# A nanobody against the C-terminal domain of FliG

The surface this nanobody covers is made of short stretches of helix and their adjoining loops, where hydrophobic side chains lie among polar groups and exposed backbone. It belongs to a bacterial protein containing the C-terminal domain of the flagellar motor switch protein FliG. Every structure and binding outcome described here comes from computation, not experiment.

Target sequence: MTRVEESNSMTGNDASHEPEPASKAVVVVKVFDDLAKVDDEFLRQLSTRVHLIDLAYAFGYGDAALRDRLMSIVRPGLAEQMRSAIAMAKVSNERYPVDETVRTSRARVMDIAKRVLGDQV

Starting nanobody: QVQLVESGGGLVQAGGSLRLSCAASGSSLSKYTVGWYRQAPGKQRDFLAVIRRGDITGYADSVKGRFTISRDNAKNTAYLQMNSLKVEDTAVYYCAAIPREDLYAMYWGQGTQVTVSS

Here is the predicted structure of the unmutated complex.
């Protein structure tokens, strides 16, 4: 079982770890990179609720293993759209604020992860 | 939702030029990031060019310097100017629109065939 803990700084507070359930591991998700630790079902549900352009910027940069894992578990139609959107997102112009766009997209992903798929729902 | 129709494809000799159009209806194209892609038989769909808010453009290395993306919001149309065409540019060309408000989808046109003969 995978759970999301709400962060309380601008986007939430310092993370706390929830106790592990008797028969299931609980993964605390405080920052974007923690999504590498969640199960496939959590990632799949998250991917259906995130705008495609945010998926492309959030997962298209950084950890290739996380991107490839997500691409392997979503429906083929979404995987093809993600591949196309990531290709577009990674073609940089020096005037385009890629770093800021990635940060903004990842913040939106984390908001959705906390709001919809948190341990309280 | 936005509907996209590509036009301007055809047969052209190597070294020639074509201008593709992507006419949008049902929504204003200004709300979207717009891209051009192509797909040759048996190959994956390849990214070519993007135009973003503020008319910031980007190009795949394979077409840099030869292709130019633009748009005219008053005509609700995007364009791909293709110069110095090569036989390798033979493909079906697609425009795509990505709205910030939709959770799921790039919107695609039906495509226009470009055939470059030697």
């Amino acid at each position: 079982m995978t759970r999301v803990e709400e962060s309380n700084s601008m986007t939430g507070n310092d993370a706390s770890h929830e106790p592990e359930p008797a028969s299931k591991a609980v993964v605390v998700v405080k920052v974007f990179d923690d999504l590498a630790k969640v199960d496939d079902e959590f990632l799949r549900q998250l991917s259906t609720r995130v705008h495609l352009i945010d998926l492309a910027y959030a997962f298209g940069y950084g950890d290739a293993a996380l991107r490839d894992r997500l691409m392997s578990i979503v429906r083929p139609g979404l995987a093809e759209q993600m591949r196309s959107a990531i290709a577009m997102a990674k073609v940089s112009n020096e005037r385009y604020p890629v770093d800021e766009t990635v940060r903004t997209s990842r913040a939106r992903v984390m908001d959705i992860a906390k709001r919809v798929l948190g341990d309280q729902v | 939702q936005v509907q996209l129709v590509e036009s301007g494809g055809g047969l052209v000799q190597a070294g020639g030029s074509l201008r593709l159009s992507c006419a949008a209806s049902g929504s204003s194209l200004s709300k979207y990031t717009v891209g051009w892609y192509r797909q040759a038989p048996g190959k994956q769909r390849d990214f070519l060019a993007v135009i973003r808010r503020g008319d910031i453009t980007g190009y795949a290395d394979s077409v840099k310097g030869r292709f130019t993306i633009s748009r005219d919001n008053a005509k609700n149309t995007a364009y791909l100017q293709m110069n110095s065409l090569k036989v390798e540019d033979t493909a079906v060309y697609y425009c795509a629109a990505i709205p910030r408000e939709d959770l799921y989808a790039m919107y695609w046109g039906q495509g226009t065939q470009v055939t470059v003969s030697s």

Numbering runs sequentially along each chain, with no antibody scheme. Initially, the nanobody's CDR3 loop follows the target around His51 and Leu52, CDR2 reaches from target Met88 to Tyr96, and the framework rests on target Ser84 and its neighbours. Each mutant is built from and compared with the template, the best design so far. Substitutions are always in the nanobody.

## Tyrosine in place of Ile98, asparagine of Glu101, phenylalanine of Leu103, threonine of Ala105

Within CDR3, Ile98 packs against target Ile53 and Met88, Glu101 and Leu103 hydrogen-bond through their backbones to target His51 and Leu52 respectively, and Ala105 grazes the surface. The mutant is predicted to bind much more weakly, and no reliable pose emerges. Tyrosine may be too bulky at 98, although any of the four substitutions could contribute.

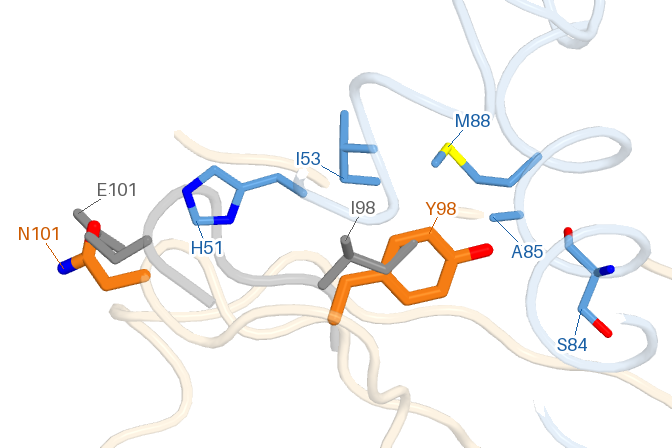
Tyrosine in place of Ile98 and asparagine of Glu101 near target His51, Ile53 and Met88, with old side chains gray, new ones orange and target residues blue. Here and below, any dashes link polar atoms that lie close in one sampled model; some don't hold up in repeat predictions, and the text doesn't count them.

## Tryptophan in place of Ile56, histidine of Leu103, leucine of Ala105

Ile56 in CDR2 lies against target Tyr96, Leu103 pairs with the target backbone, and Ala105 brushes target Leu52 and Gln81. The modelled interaction gets weaker. Trp56 adds contact with target Arg95, His103 keeps the backbone bond, and Leu105 meets target Gln81. Nanobody Met106, however, shifts from target Leu52 toward Gln81, perhaps giving up useful hydrophobic burial.

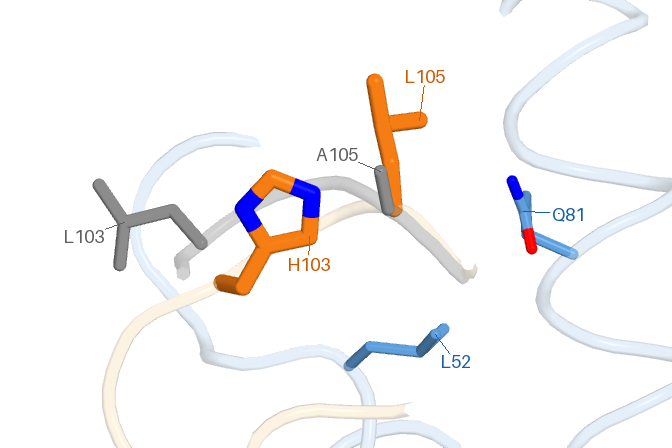
Histidine in place of Leu103 and leucine of Ala105 beside target Leu52 and Gln81, with the old binder laid onto the new pose.

## Asparagine in place of Arg52, leucine of Ile98, glycine of Ala105, leucine of Met106

Arg52 in CDR2 hydrogen-bonds to target Tyr57 and the backbone of Met88 and Val91, and packs against Tyr96. Ile98 and Met106 supply hydrophobic contacts, while Ala105 contributes little. Predicted binding is far weaker. Leu98 gains neighbours, but Leu106 loses target Leu52 and Ala85, and Asn52 only skims target Ser92. Asparagine is probably too short to maintain arginine's network.

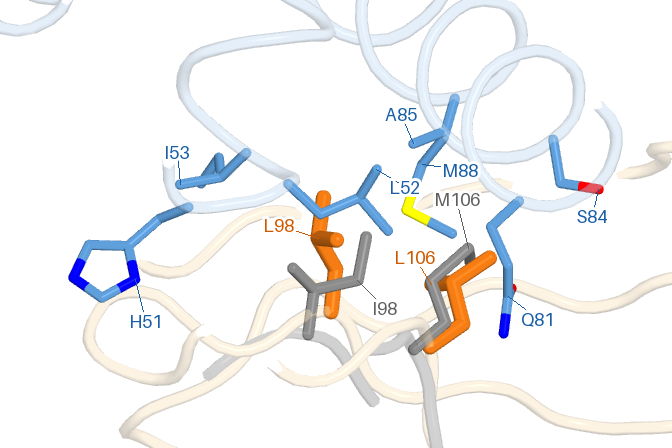
Leucines in place of Met106 and Ile98 among target Leu52, Ile53, Ser84, Ala85 and Met88.

## Valine in place of Thr57, isoleucine of Gly58, threonine of Tyr59, valine of Pro99

The backbones of Thr57 and Pro99 bond to target Asn93 and His51 respectively, while Gly58 and Tyr59 lightly touch target Val91. The modelled interaction weakens sharply, leaving no trustworthy pose. A branched hydrophobic side chain at 58 may crowd the target loop, but its effect is not isolated.

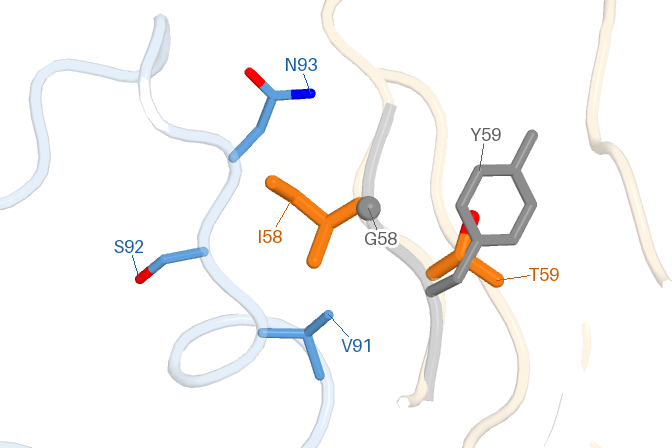
Isoleucine in place of Gly58 and threonine of Tyr59, laid onto the earlier pose beside target Val91, Ser92 and Asn93.

## Serine in place of Thr33, leucine of Pro99, tyrosine of Asp102, phenylalanine of Leu103

Thr33 in CDR1 just reaches target Met88, and the other three make backbone hydrogen bonds to target His51 or Leu52. This mutant is predicted to bind far more weakly. Ser33 remains marginal and all three bonds disappear, suggesting that CDR3 no longer lies properly along the target.

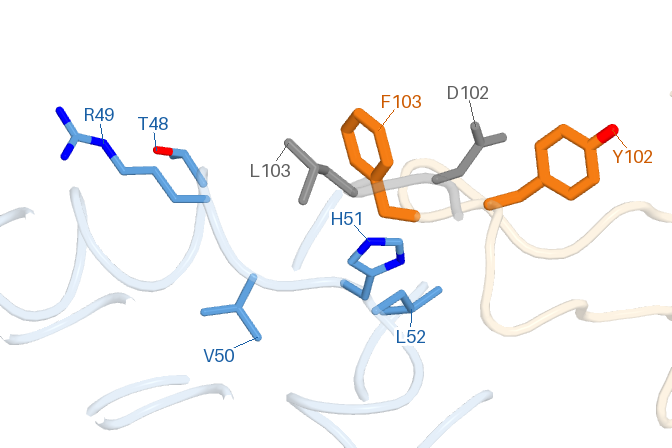
Phenylalanine in place of Leu103 and tyrosine of Asp102 beside target residues Thr48 to Leu52.

## Valine in place of Thr57, leucine of Tyr59, leucine of Asp102, isoleucine of Leu103

Thr57, Asp102 and Leu103 hold target Asn93, His51 and Leu52 respectively through backbone bonds, and Tyr59 is peripheral. Predicted binding is weaker. Val57 keeps its bond and Leu59 stays peripheral, but positions 102 and 103 lose theirs, and framework Gln44 no longer packs against target Arg83. Backbone bonds can evidently depend on the side chains that shape a loop.

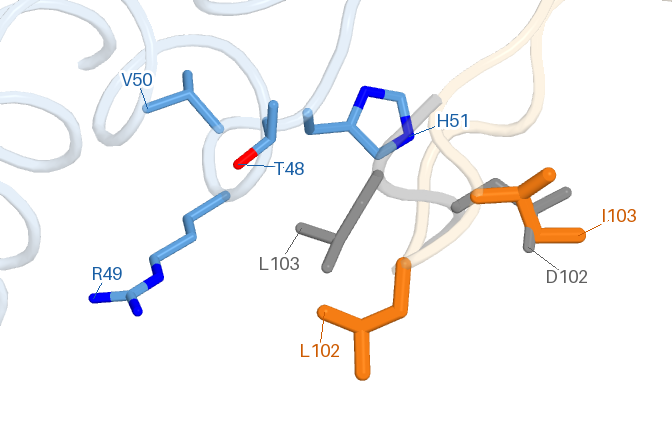
Isoleucine in place of Leu103 and leucine of Asp102 near target residues Thr48 to His51.

## Tyrosine in place of Glu101, asparagine of Leu103

Both original residues bind through their backbones, Glu101 to target His51 and Leu103 to target Leu52. Predicted binding is essentially unchanged, and the template stays. Both new residues make backbone bonds to target His51, so these side chains may matter little while the main chain stays engaged.

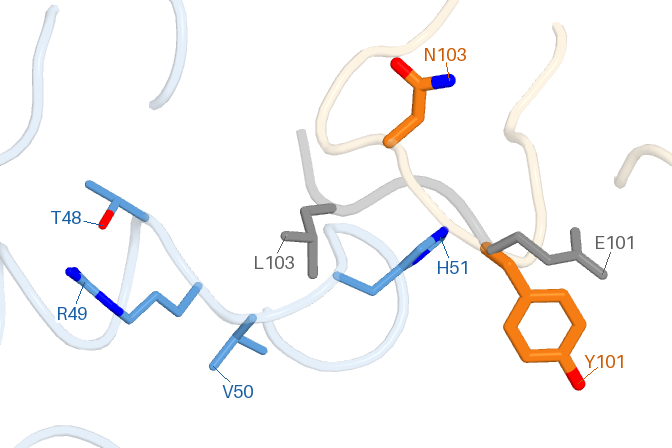
Asparagine in place of Leu103 and tyrosine of Glu101 near target residues Thr48 to His51.

## Alanine in place of Ile56, phenylalanine of Tyr59, valine of Ala105

Ile56 rests on target Tyr96, whereas Tyr59 and Ala105 hardly meet the target. The modelled interaction gets much weaker, with no dependable pose. Alanine would leave less surface against the tyrosine ring, but these few contacts do not explain so large a decline.

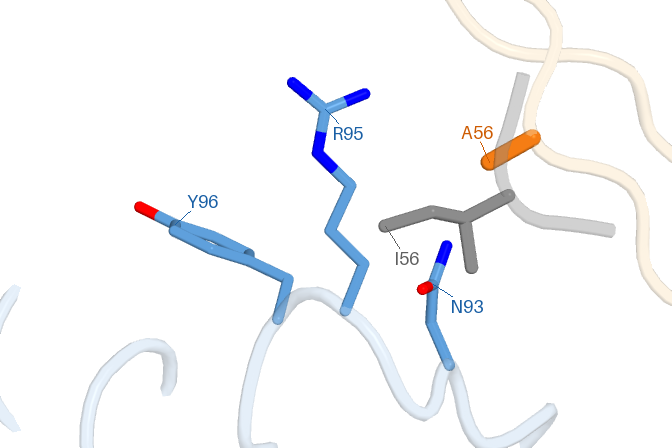
Alanine in place of Ile56 near target Asn93, Arg95 and Tyr96.

## Isoleucine in place of Arg52, tyrosine of Thr57, serine of Ile98

Arg52 makes its several hydrogen bonds, Thr57 bonds to target Asn93, and Ile98 covers target Ile53 and Met88. The mutant is predicted to bind much more weakly and has no convincing pose. Removing polar bonds from CDR2 and hydrophobic bulk from CDR3 plausibly loosens both loops.

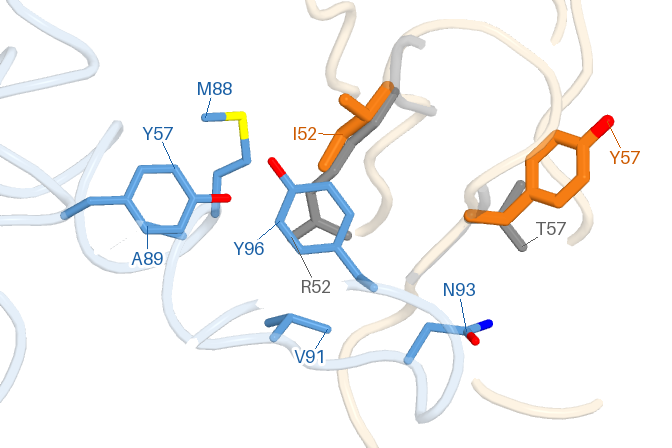
Isoleucine in place of Arg52 and tyrosine of Thr57, laid onto the earlier pose near target Tyr57, Met88, Asn93 and Tyr96.

## Tryptophan in place of Thr33, isoleucine of Tyr59, arginine of Ala105

All three original residues make only glancing contact: Thr33 with target Met88, Tyr59 with target Val91, and Ala105 with target Leu52 and Gln81. The modelled interaction gets stronger, and this mutant becomes the template.

Trp33 packs against target Ile53, Tyr57, Met88 and Tyr96, while Ile59 and Arg105 remain marginal. The broad indole ring probably fills hydrophobic space that threonine cannot reach, outweighing the loss of nanobody Arg52's bond to the target's Met88 backbone. Tryptophan is not tested alone, however.

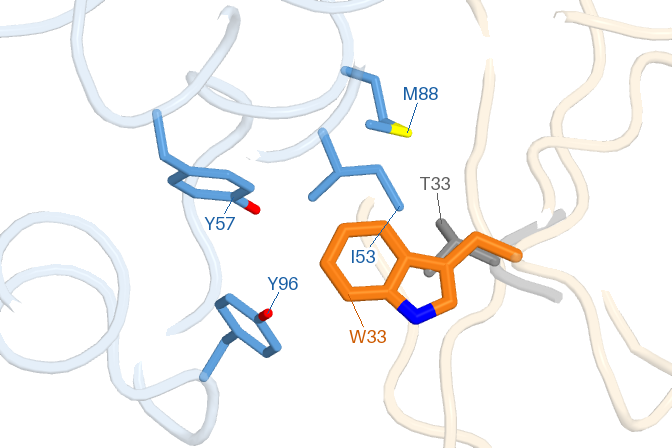
Tryptophan in place of Thr33 among target Ile53, Tyr57, Met88 and Tyr96.

## Isoleucine in place of Arg52, leucine of Arg100, phenylalanine of Tyr104

In this template Arg52 packs against target Tyr96, and Arg100 sits near the like charge of target Arg108. Tyr104 lies against target Ser47 to Val50 and Leu78, hydrogen-bonding to the backbone of the former stretch. Predicted binding is much weaker, and the pose is unresolved. Losing the tyrosine hydroxyl or Arg52 may cost more than any relief of charge repulsion returns.

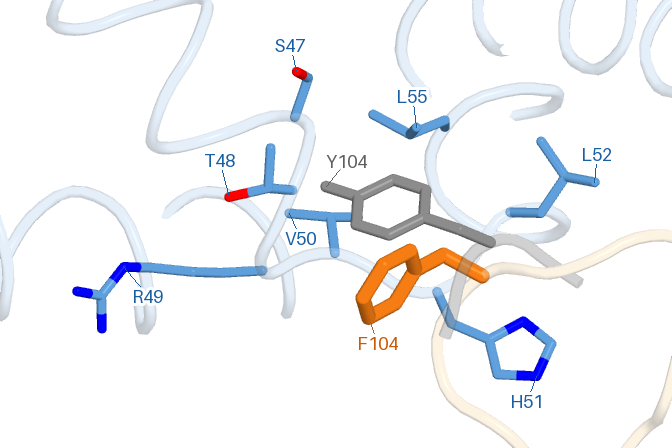
Phenylalanine in place of Tyr104 beside target Ser47 to Leu52 and Leu55.

## Leucine in place of Val50, phenylalanine of Ile56, leucine of Gly58, leucine of Tyr104

Val50 and Ile56 pack against target Met88 and Tyr96 respectively, Gly58 skims target Val91 to Asn93, and Tyr104 bonds to target backbone. The modelled interaction becomes far weaker, without a credible pose. Three larger hydrophobic residues may crowd CDR2, and leucine cannot supply tyrosine's side-chain hydrogen bonds.

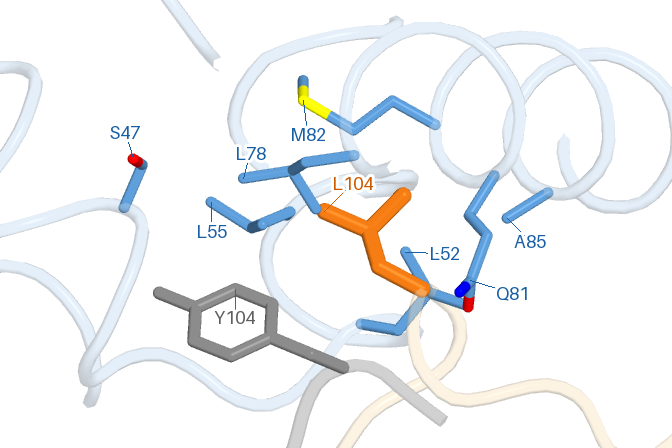
Leucine in place of Tyr104, laid onto the earlier pose near target Ser47, Leu52, Leu78 and Gln81.

## Isoleucine in place of Arg52, glutamate of Leu103, lysine of Met106

Arg52 contacts target Tyr96, Leu103 now lies along target Arg49 to His51, and Met106 packs against target Leu52, Gln81 and Ser84. The mutant is predicted to bind far more weakly, and its placement is uncertain. Burying lysine's charge at 106 could be costly, though the loss of Arg52 may suffice.

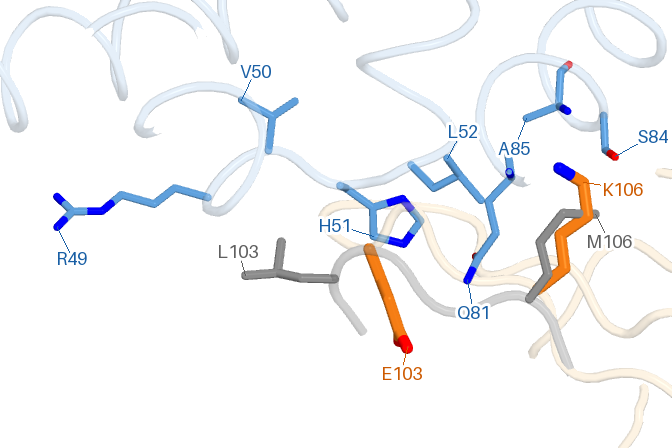
Lysine in place of Met106 and glutamate of Leu103, laid onto the earlier pose near target His51, Leu52, Gln81 and Ser84.

## Leucine in place of Lys31, asparagine of Asp102

Lys31 in CDR1 has no lasting target contact, and Asp102 makes a backbone bond to target His51. Predicted binding is stronger, and both substitutions are carried forward. Neither new residue touches the target consistently, so the contacts do not explain the gain. The bond at 102 appears dispensable here.

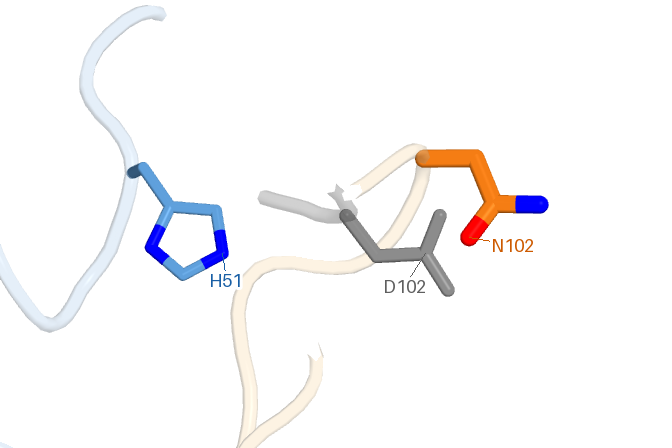
Asparagine in place of Asp102 near target His51.

## Proline in place of Arg53, threonine of Ile56, aspartate of Gly58, asparagine of Pro99

Arg53 makes no steady contact, Ile56 packs against target Tyr96, Gly58 brushes target Val91 and Asn93, and Pro99 now only grazes target His51. The mutant is predicted to bind more tightly and takes over as the template.

Asp58 packs against target Val91 and Ser92 and hydrogen-bonds to Asn93, while the other new residues contribute little or no contact. Nanobody Trp33 gains a hydrogen bond to target Tyr57, and Arg100 engages target Asp54 and Ser105, although Met106 leaves target Leu52. A short polar side chain seems to suit position 58, but the credit belongs to the set.

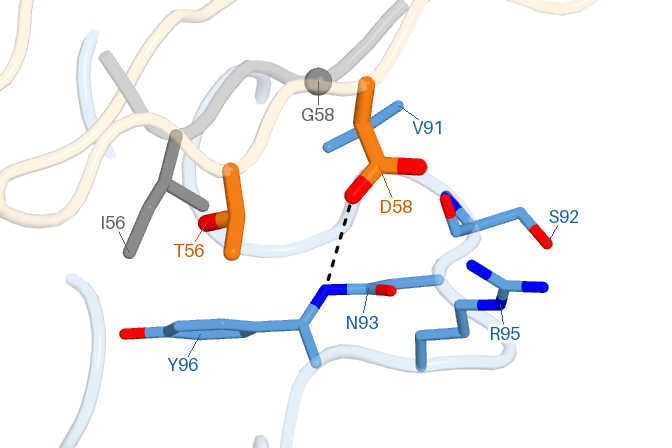
Aspartate in place of Gly58 and threonine of Ile56 beside target Val91, Ser92, Asn93 and Tyr96.

## Aspartate in place of Gly35, arginine of Thr56, tyrosine of Ile98, valine of Leu103

Ile98 packs against target Leu52 and Ile53, while Gly35, Thr56 and Leu103 lightly touch target Met88, Tyr96 and His51 respectively. The modelled interaction is much weaker, and no reliable pose is found. Tyrosine may again overfill position 98, and a carboxylate would be poorly accommodated beside the target's methionine.

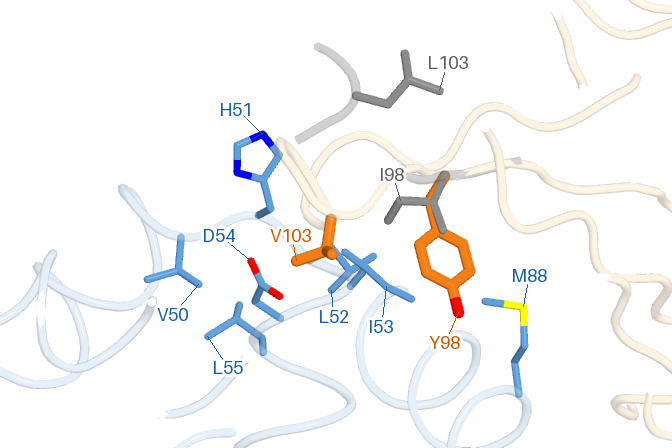
Tyrosine in place of Ile98 and valine of Leu103, laid onto the earlier pose near target His51, Leu52, Ile53 and Met88.

## Proline in place of Val50, phenylalanine of Arg52, leucine of Asn99, glutamate of Leu103

Val50 and Arg52 pack against target Met88 and Tyr96 respectively, and Asn99 and Leu103 skim target His51. Predicted binding is weaker. Pro50 meets target Val91, Phe52 spreads across target Met88, Val91, Ser92 and Arg95, and Glu103 pairs with the target's Leu52 backbone. Nanobody Asp55 also forms a salt bridge with target Arg95. Yet Trp33 and Asp58 lose their hydrogen bonds to the target, which the new contacts apparently fail to repay.

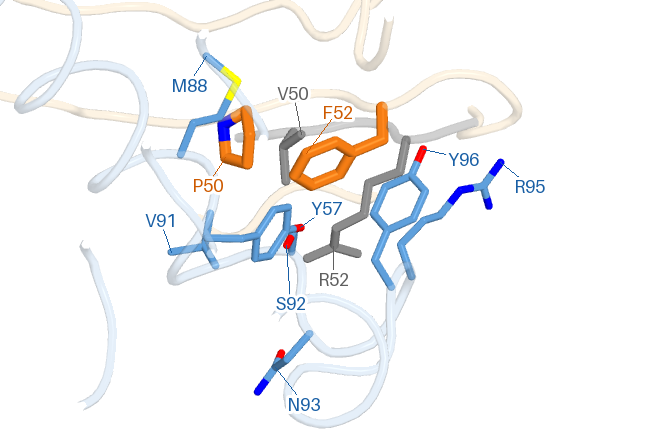
Phenylalanine in place of Arg52 and proline of Val50 near target Tyr57, Met88, Val91 and Arg95.

## Asparagine in place of Arg52, valine of Ile98, arginine of Asn102, lysine of Arg105

Arg52 and Ile98 pack as before, and Asn102 grazes target His51. In this template Arg105 hydrogen-bonds to the backbone of target Ser47 and Val50 and rests on Leu78. The modelled interaction gets far weaker, with no settled pose. Lysine keeps the charge but probably cannot reproduce arginine's spread of hydrogen bonds, and the shorter side chains at 52 and 98 may add to the loss.

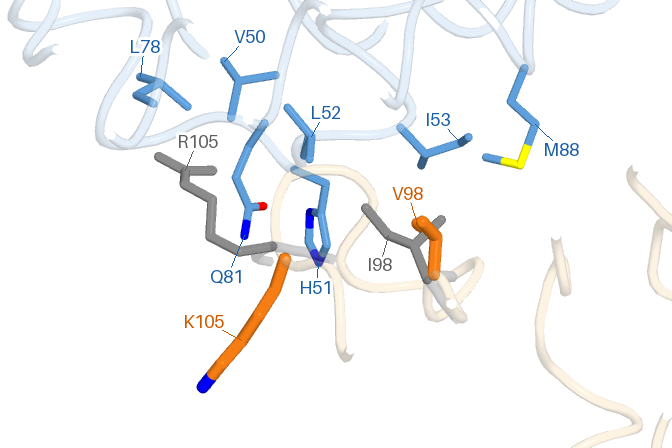
Lysine in place of Arg105 and valine of Ile98, laid onto the earlier pose near target Val50, Leu52, Ile53 and Leu78.

## The final template

The best design is the mutant that introduces Asp58. It carries Leu31, Trp33, Pro53, Thr56, Asp58, Ile59, Asn99, Asn102 and Arg105, has a confidently modelled interface, and is predicted to bind much more tightly than the starting nanobody.

Final sequence: QVQLVESGGGLVQAGGSLRLSCAASGSSLSLYWVGWYRQAPGKQRDFLAVIRPGDTTDIADSVKGRFTISRDNAKNTAYLQMNSLKVEDTAVYYCAAINRENLYRMYWGQGTQVTVSS

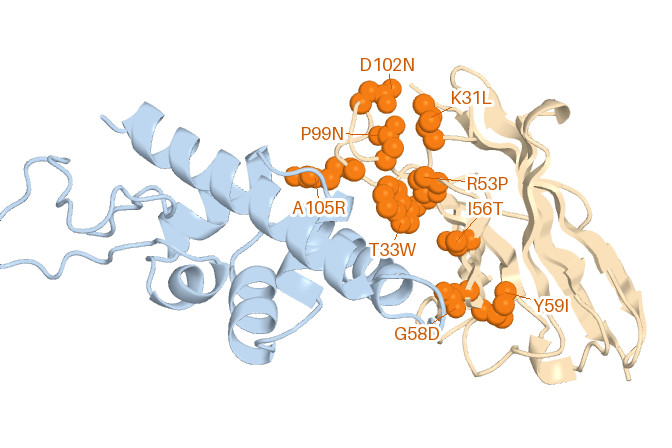
The final complex, with the target pale blue, the nanobody pale orange and side chains that differ from the start as orange spheres.

## What this surface asks of a binder

The predictions favor hydrophobic cover over target Leu52, Ile53 and Met88, supplied by nanobody Trp33, Val50, Ile98 and Met106. Framework Tyr37, Phe47 and Trp108 extend it with aromatic rings along target Ser84 to Val91.

Around this core they favor well-placed polar groups: Trp33 bonding to target Tyr57, a short acceptor at 58 for target Asn93, Arg100 forming a salt bridge with target Asp54, and Arg105 reaching the backbone of target Ser47 and Val50. CDR3 should keep its own backbone against target His51 and Leu52, as Glu101 and Tyr104 do in the final model.

Every mutant that replaces nanobody Arg52, Ile98, Tyr104 or Met106, or puts a bulky hydrophobic residue at 58, is predicted to bind more weakly. Because the substitutions come in groups, these are cautions rather than isolated effects. Overall, the predictions favor filling open space while preserving the hydrogen bonds around it, and disfavor added bulk that displaces them.